Our target is a bacterial RNA polymerase alpha subunit C-terminal domain-containing protein.

Here is its sequence: MSSEKYLMICEKGHKYYKSSDCTSCPTCDKEKKPDSGFLSKLSSPARNALIHEKIDTLPKLSKYTEKEILKIHGIGPASLPNLRASLKEAGLSFEK

And here is the starting antibody Fv, with each chain numbered sequentially: VH: QVQLVQSGAEVKKPGASVKVSCKASGYTFTKYLLHWVRQAPGQGLEWMGETLMGYNYITYNEKFKGKATMTRDTSTSTAYMELSSLRSEDTAVYYCTIRILPSPHPVYWGQGTLVTVSS VL: DIVMTQTPLSLSVTPGQPASISCRSSQSLLGSLDLQRLEWYLQKPGQSPKLLIYKVSNRASGVPDRFSGSGSGTDFTLKISRVEAEDVGVYYCFQSRADSATFGQGTKLEIK

Predicted complex (target, then binder):
């Protein structure tokens, strides 16, 4: 398996080394809005339900209680552990 | 207790820029939702946008996109709002207000910063 | 955007009498979340605004019980059961959602 690394310059001018298996700039990846990444961890129904409600970032999610989020069609109790974990990683929590 | 102290009044000419600051002090927790609100003389309150201190999160009222730029310095618990291409219509008192997360919801307001744009 | 419309825009009240201020939204605030984040603020002359009511009907800390909020959907009301001289100022309703927020245009309350 290739472990070769070569110097790359991304569209924003960041320099990094990448292997032939890697296509992304690590600095740009760290600069991505981590808030939207939590949606990819959800089932399609739960993800689509939050997007429909315009709750597409962790700070927006933190404006709501767990009880309020559970009222959304497509969101059940099984979604809550991932949502809590995502909020906690960002130093946030659900509303009281 | 929690206090919001804003920068002092500014007098600017049309076409200039201004940067208003809002420093929060009080508890050691820095997680709070901060809004910017303006009030033109003799007029009502107008919501400009919001940011969450400690995170890369900003939402603008569409009316102020391109006019206002909100930034922050989490190490000093200070939020900033820069207004560009000032016009006389931008003369107003600019408030910051916060809601500490996760509630219950105490709401605190800064004292306001008067920005006057005159030729 | 949700437009919040207050009526009346100005109100003159004899001390001790009741007052009522209406706030109407251009869209129902109920949505699919069944959550109404509607607040009332008072800005006394020369002061920053202060929160009176949150989530339609809950009084903020330190707010006298003569203030009450009610309503649902598109129609919301702030009532003051007995107006006092210290109640002079401009009252604003305010709604917030996940990605936007709007103030009403304000209602000035004066003492006759």
């Amino acid at each position: 398996m290739s472990s070769e690394k070569y110097l790359m310059i991304c569209e924003k001018g960041h320099k990094y080394y990448k292997s032939s298996d890697c296509t992304s700039c690590p600095t740009c990846d760290k600069e991505k809005k981590p808030d939207s990444g939590f949606l990819s961890k959800l089932s399609s129904p739960a993800r689509n339900a939050l997007i429909h409600e315009k709750i597409d970032t962790l700070p927006k999610l933190s404006k709501y209680t767990e009880k309020e989020i559970l009222k959304i069609h497509g969101i059940g109790p099984a979604s809550l552990p991932n949502l809590r974990a995502s909020l906690k990683e960002a130093g946030l929590s659900f509303e009281k | 207790q929690v206090q919001l102290v804003q920068s002092g009044a500014e007098v600017k000419k049309p076409g200039a820029s201004v940067k208003v600051s809002c420093k929060a002090s009080g508890y050691t927790f820095t997680k709070y939702l901060l809004h910017w609100v303006r009030q033109a003389p003799g007029q009502g309150l107008e919501w400009m946008g919001e940011t969450l201190m400690g995170y890369n999160y900003i939402t603008y009222n569409e009316k102020f996109k391109g006019k206002a730029t909100m930034t922050r310095d989490t190490s000093t618990s200070t939020a900033y709002m820069e207004l560009s291409s000032l016009r006389s219509e931008d003369t107003a008192v600019y408030y910051c207000t916060i809601r500490i997360l996760p509630s219950p919801h105490p709401v605190y307001w800064g004292q306001g910063t008067l920005v006057t744009v005159s030729s | 955007d949700i437009v919040m419309t207050q009526t009346p825009l100005s109100l003159s009240v004899t001390p001790g009498q009741p007052a009522s201020i209406s706030c109407r939204s251009s869209q129902s605030l109920l949505g699919s979340l069944d959550l109404q984040r509607l607040e009332w603020y008072l800005q006394k002359p020369g002061q920053s605004p202060k929160l009176l009511i949150y989530k339609v009907s809950n009084r903020a800390s330190g707010v006298p019980d003569r203030f009450s909020g009610s309503g649902s959907g598109t129609d919301f009301t702030l009532k003051i059961s007995r107006v006092e001289a210290e109640d002079v100022g401009v009252y604003y309703c305010f709604q917030s959602r996940a990605d936007s927020a709007t103030f009403g245009q304000g209602t000035k309350l004066e003492i006759k």

The structures and outcomes you'll meet were all computed, so take them as predictions that nobody has verified by measurement.

The first mutant combined VH Y55S and VH P102W. VH Tyr55 lay against the target's Ala90 and Leu92 and hydrogen-bonded to the backbone of Ala90 and Gly91, while VH Pro102 grazed target Ser93, Phe94 and Glu95. Predicted affinity fell below that of the parent, meaning the best design so far. The mutant couldn't be placed reliably. Losing the tyrosine ring or adding a bulky tryptophan could each explain that.

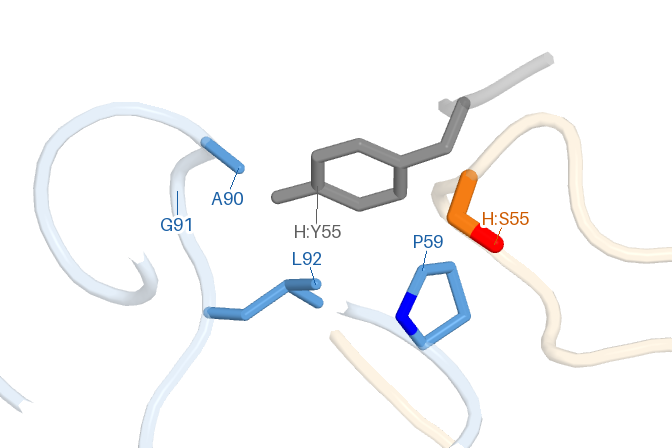
VH Y55S, with the old side chain gray, the new one orange, and target Pro59, Ala90, Gly91 and Leu92 blue. These views use one predicted model apiece and draw its polar contacts as dashes; some don't hold up in repeat predictions, and the text doesn't count them.

Next came VH Y57E with VH L101T. VH Tyr57 rested on the target's Pro59 and Lys60, and VH Leu101 brushed its Ser62 and Glu95. Relative to the parent, the pair made a poorer predicted binder, with no trustworthy pose. Glutamate near a lysine may sound attractive, but it probably couldn't replace a ring lying on proline, though either mutation may have been responsible.

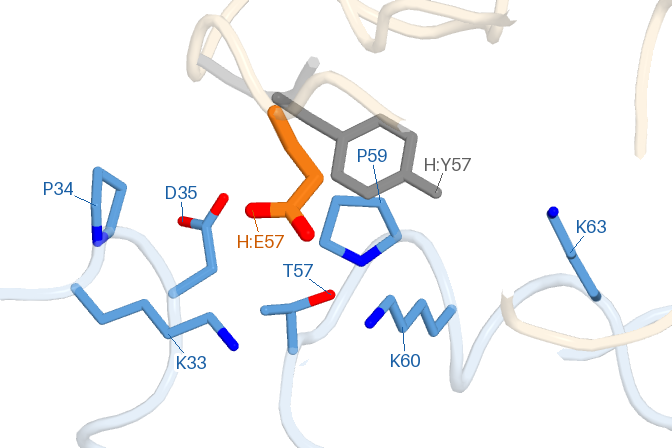
VH Y57E, with target residues including Pro59, Lys60 and Lys63.

VL D99H replaced an aspartate that only just reached the target's Lys54 and Lys60. This mutant was expected to bind less tightly than the parent. Its placement was uncertain, but removing a negative charge beside two lysines plausibly cost some electrostatic attraction, which doesn't require close contact.

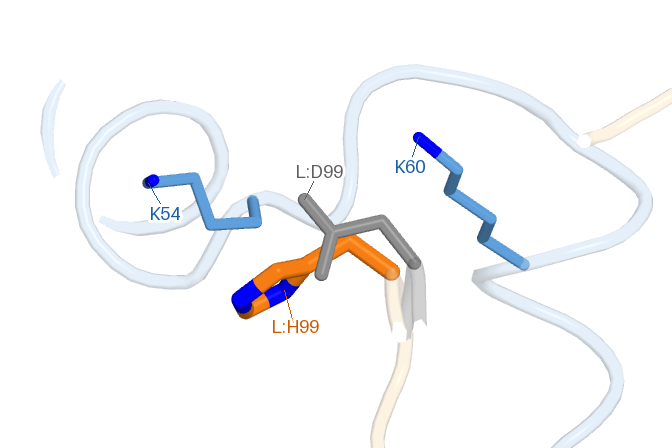
VL D99H laid onto the parent's pose, beside target Lys54 and Lys60.

Now consider VH K31E with VL A98L. VH Lys31 hydrogen-bonded to the backbone of target Gly91. VL Ala98 nestled against the target's Lys54, Ile55 and Lys60, its backbone bonding to Lys63. The modeling suggested that these mutations loosened binding, and it gave no dependable pose. Leucine may have overfilled the alanine's niche, or the charge reversal may have broken the bond to the target's backbone.

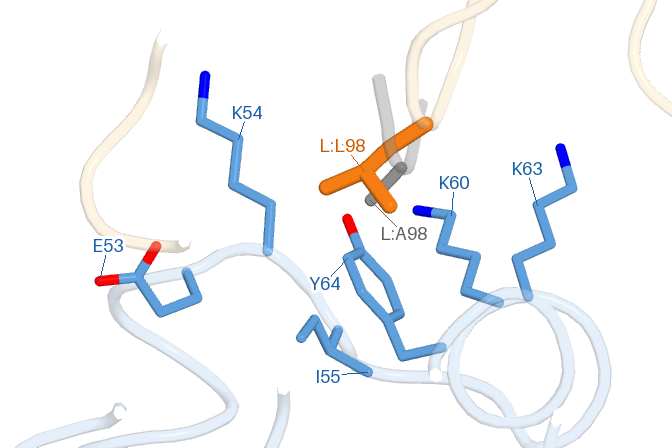
VL A98L, with target residues including Lys54, Ile55, Lys60 and Lys63.

VL L30G removed a CDR-L1 side chain that had no lasting contact with the target. The prediction classed this mutant as affinity-enhancing, and it became the parent. Glycine made no steady contact either, but VH Pro102 gained a backbone-to-backbone hydrogen bond with target Lys96. VL Leu35 took over from VL Leu33 against target Ile72, and VL Ser32 lost its bond to target Glu53. Perhaps glycine's flexibility let the loop settle differently.

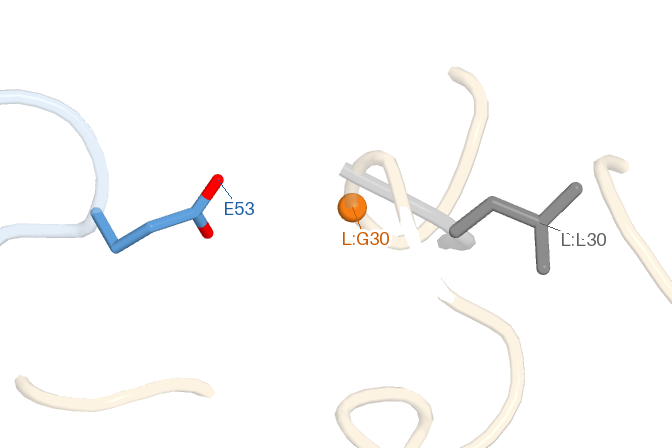
VL L30G near target Glu53, with the old binder laid onto the new pose.

On that background, VH P104S changed a CDR-H3 proline that leaned on target Glu95. By the prediction, it probably made little difference to binding, so the parent stayed. Serine only skimmed that glutamate, and the bond from VH Pro102 to target Lys96 disappeared. The contacts don't tell us why those losses were tolerated.

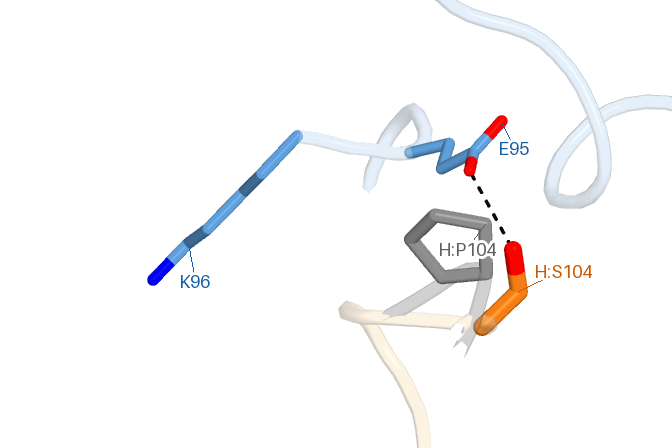
VH P104S, beside target Glu95 and Lys96.

VL A98D put a charge where alanine had fitted against the target's Lys54, Ile55 and Lys60 and bonded to Lys63. Computed affinity stood below the parent's. The pose shifted, leaving the aspartate just grazing target Lys54. VL Asp99 gained a salt bridge to target Lys60, while VL Asp34 lost one to target Lys71. Despite the nearby lysines, this niche probably suited a small nonpolar group, since burying a carboxylate means stripping away its water.

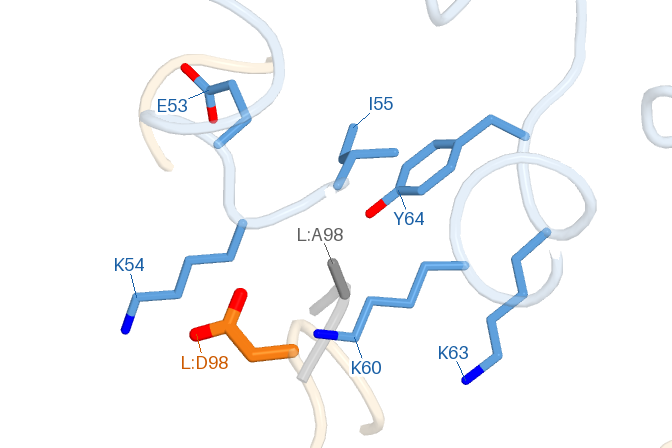
VL A98D, with target residues including Lys54, Ile55 and Lys60.

VH P104G took away the proline ring that lay against target Glu95. Relative to the parent, this made an equivalent predicted binder, and it wasn't kept. Glycine had no stable contact, VL Arg37 came off target Tyr64, and VL Lys55 lost a salt bridge to target Glu68. Together with the serine result, that suggested the ring contributed little.

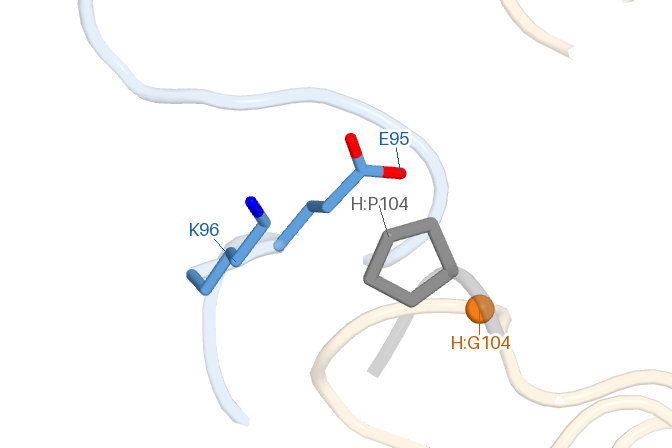
VH P104G, beside target Glu95 and Lys96.

Then came VH Y57N with VL L35R. The tyrosine covered the target's Pro59 and Lys60, and the leucine sat among its Glu53, Tyr64, Glu68 and Ile72. This mutant was expected to bind far less tightly than the parent, and no convincing pose emerged. Making two packing residues more polar probably sacrificed hydrophobic contact, though we can't divide the blame.

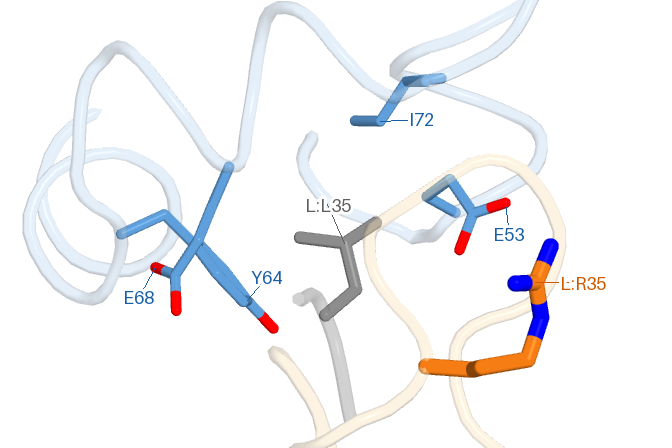
VL L35R laid onto the parent's pose, among target Glu53, Tyr64, Glu68 and Ile72.

VL S32T and VL Q36L both fell in CDR-L1. The serine lightly touched target Lys71, and the glutamine had no regular partner on the target. The modeled complex suggested tighter binding, and both mutations were carried forward. VL Thr32 hydrogen-bonded to target Glu53 through backbone and side chain, and VL Arg97 gained a salt bridge to the same glutamate, although VL Arg37 left target Tyr64. VL Leu36 made no steady contact. Threonine's branched side chain may have oriented its hydroxyl, but the leucine could also have helped by shaping the loop.

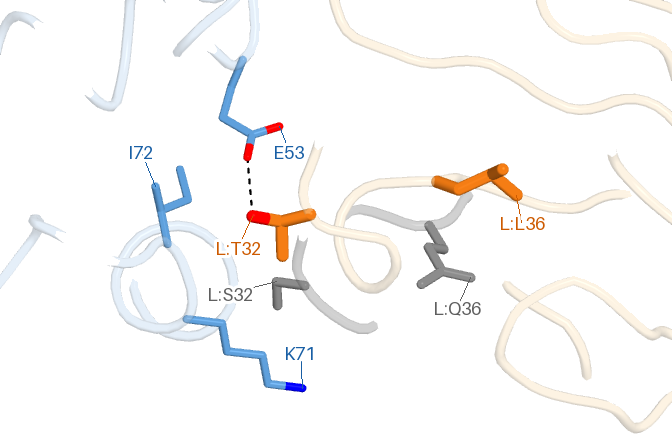
VL S32T and VL Q36L, with target Glu53, Lys71 and Ile72.

VH L101R replaced a CDR-H3 leucine in glancing contact with target Ser62. The computed classification was affinity-reducing. Arginine did hydrogen-bond to that serine's backbone and side chain, but the pose moved, breaking the bridge from VL Arg97 to target Glu53 and the packing of VL Asp34 against target Lys71. The new bonds apparently didn't repay the losses elsewhere.

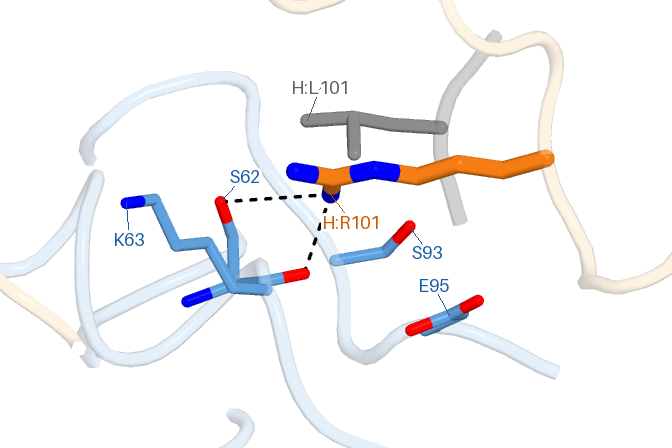
VH L101R near target Ser62, Lys63, Ser93 and Glu95, with the old binder laid onto the new pose.

VL K55S changed a CDR-L2 lysine that formed salt bridges with the target's Glu68 and Glu95. Going by the prediction, it probably impaired binding, and severely. Serine held no steady contact, and the binder shifted. VL Leu33 gained packing, but VL Thr32 lost a bond to target Glu53 and VH Pro104 left target Glu95. A short, neutral side chain presumably could neither reach the two acids nor balance their charge.

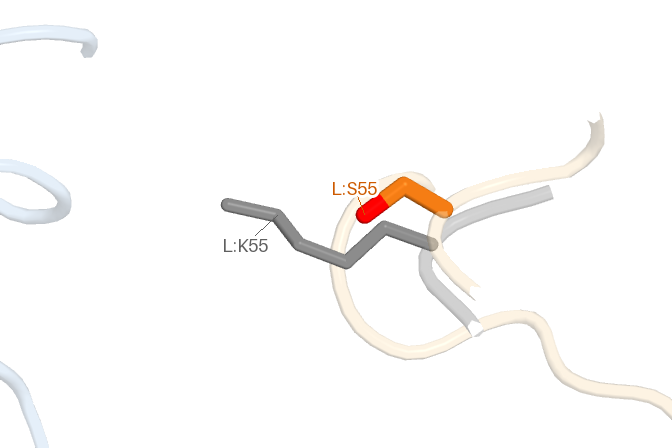
VL K55S, with the old binder laid onto the new pose and no target residue close enough to draw.

Another mutant paired VH Y57D with VL G31K. The tyrosine lay over the target's Pro59 and Lys60, while the glycine brushed its His52 and Glu53. Predicted affinity stood far below the parent's, and the complex couldn't be modeled with confidence. Every mutant lacking VH Tyr57 had fared worse, which pointed to the ring, but each carried a second mutation. Here, lysine may also have strained a loop that needed glycine.

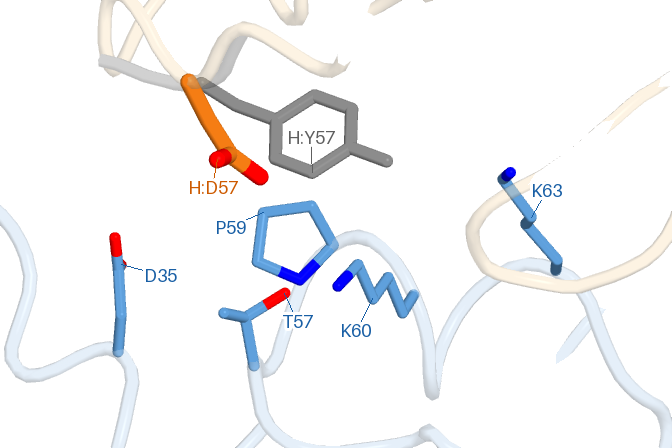
VH Y57D laid onto the parent's pose, with target residues including Pro59, Lys60 and Lys63.

VH I100P altered a CDR-H3 residue with no persistent target contact. Relative to the parent, it made a better predicted binder, and it was kept. Proline made no steady contact either, but the pose shifted. VL Leu33 settled onto target Tyr64 and Ile72, VL Leu35 left target Glu53 and Ile72, and VL Arg97 lost its bridge to target Glu53. Proline may have stiffened the loop in a useful shape, though the contacts alone don't explain the gain.

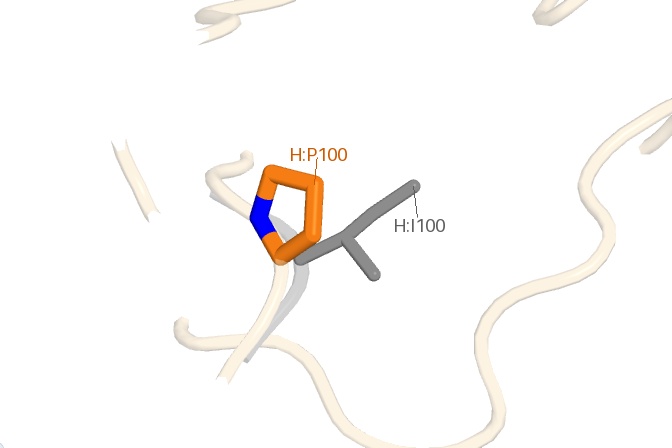
VH I100P, with no target residue close enough to draw.

VH N56D introduced an acid in CDR-H2, where asparagine had no consistent contact with the target. The modeled complex suggested essentially unchanged binding, so the parent stayed. Aspartate found no partner either, which probably explains why its charge mattered so little.

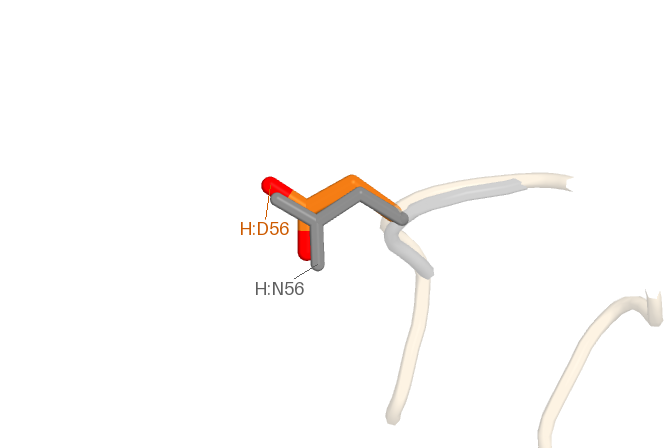
VH N56D, with no target residue near enough to be shown.

The best design overall therefore carried VH I100P with VL L30G, S32T and Q36L. It was predicted to bind far better than the start, with moderate confidence in its interface.

Here is its sequence: VH: QVQLVQSGAEVKKPGASVKVSCKASGYTFTKYLLHWVRQAPGQGLEWMGETLMGYNYITYNEKFKGKATMTRDTSTSTAYMELSSLRSEDTAVYYCTIRPLPSPHPVYWGQGTLVTVSS VL: DIVMTQTPLSLSVTPGQPASISCRSSQSLGGTLDLLRLEWYLQKPGQSPKLLIYKVSNRASGVPDRFSGSGSGTDFTLKISRVEAEDVGVYYCFQSRADSATFGQGTKLEIK

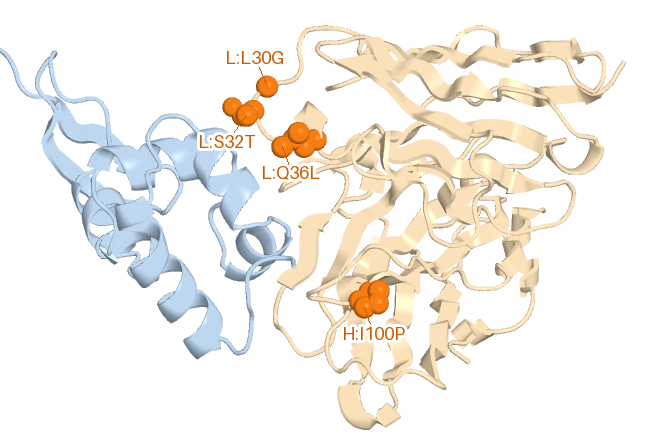
The final complex, with the target pale blue, the binder pale orange, and side chains that differ from the start as orange spheres.

So what does this target want? The predictions favored complementary charges: VL Lys55 and VL Arg37 against target Glu68 and Glu95, VH Glu50 against target Lys63, and VL Asp99 beside target Lys54. They favored aromatic or nonpolar cover, with VH Tyr57 and VH Leu52 on target Pro59, VH Tyr55 on target Leu92, and VL Leu33 on target Tyr64 and Ile72. The small VL Ala98 fitted against target Ile55, while VL Thr32 and VH Pro102 offered backbone hydrogen bonds to target Glu53 and Lys96, respectively.

The predictions argued against removing the charge of VL Lys55 or VL Asp99, putting an acid at VL position 98, or placing arginine at VH position 101. Less certainly, since those mutations came in pairs, they discouraged replacing the two VH tyrosines or VL Leu35. And every predicted gain included a mutation at a loop position with no steady target contact, so they favored keeping the anchors and adjusting the loops that present them.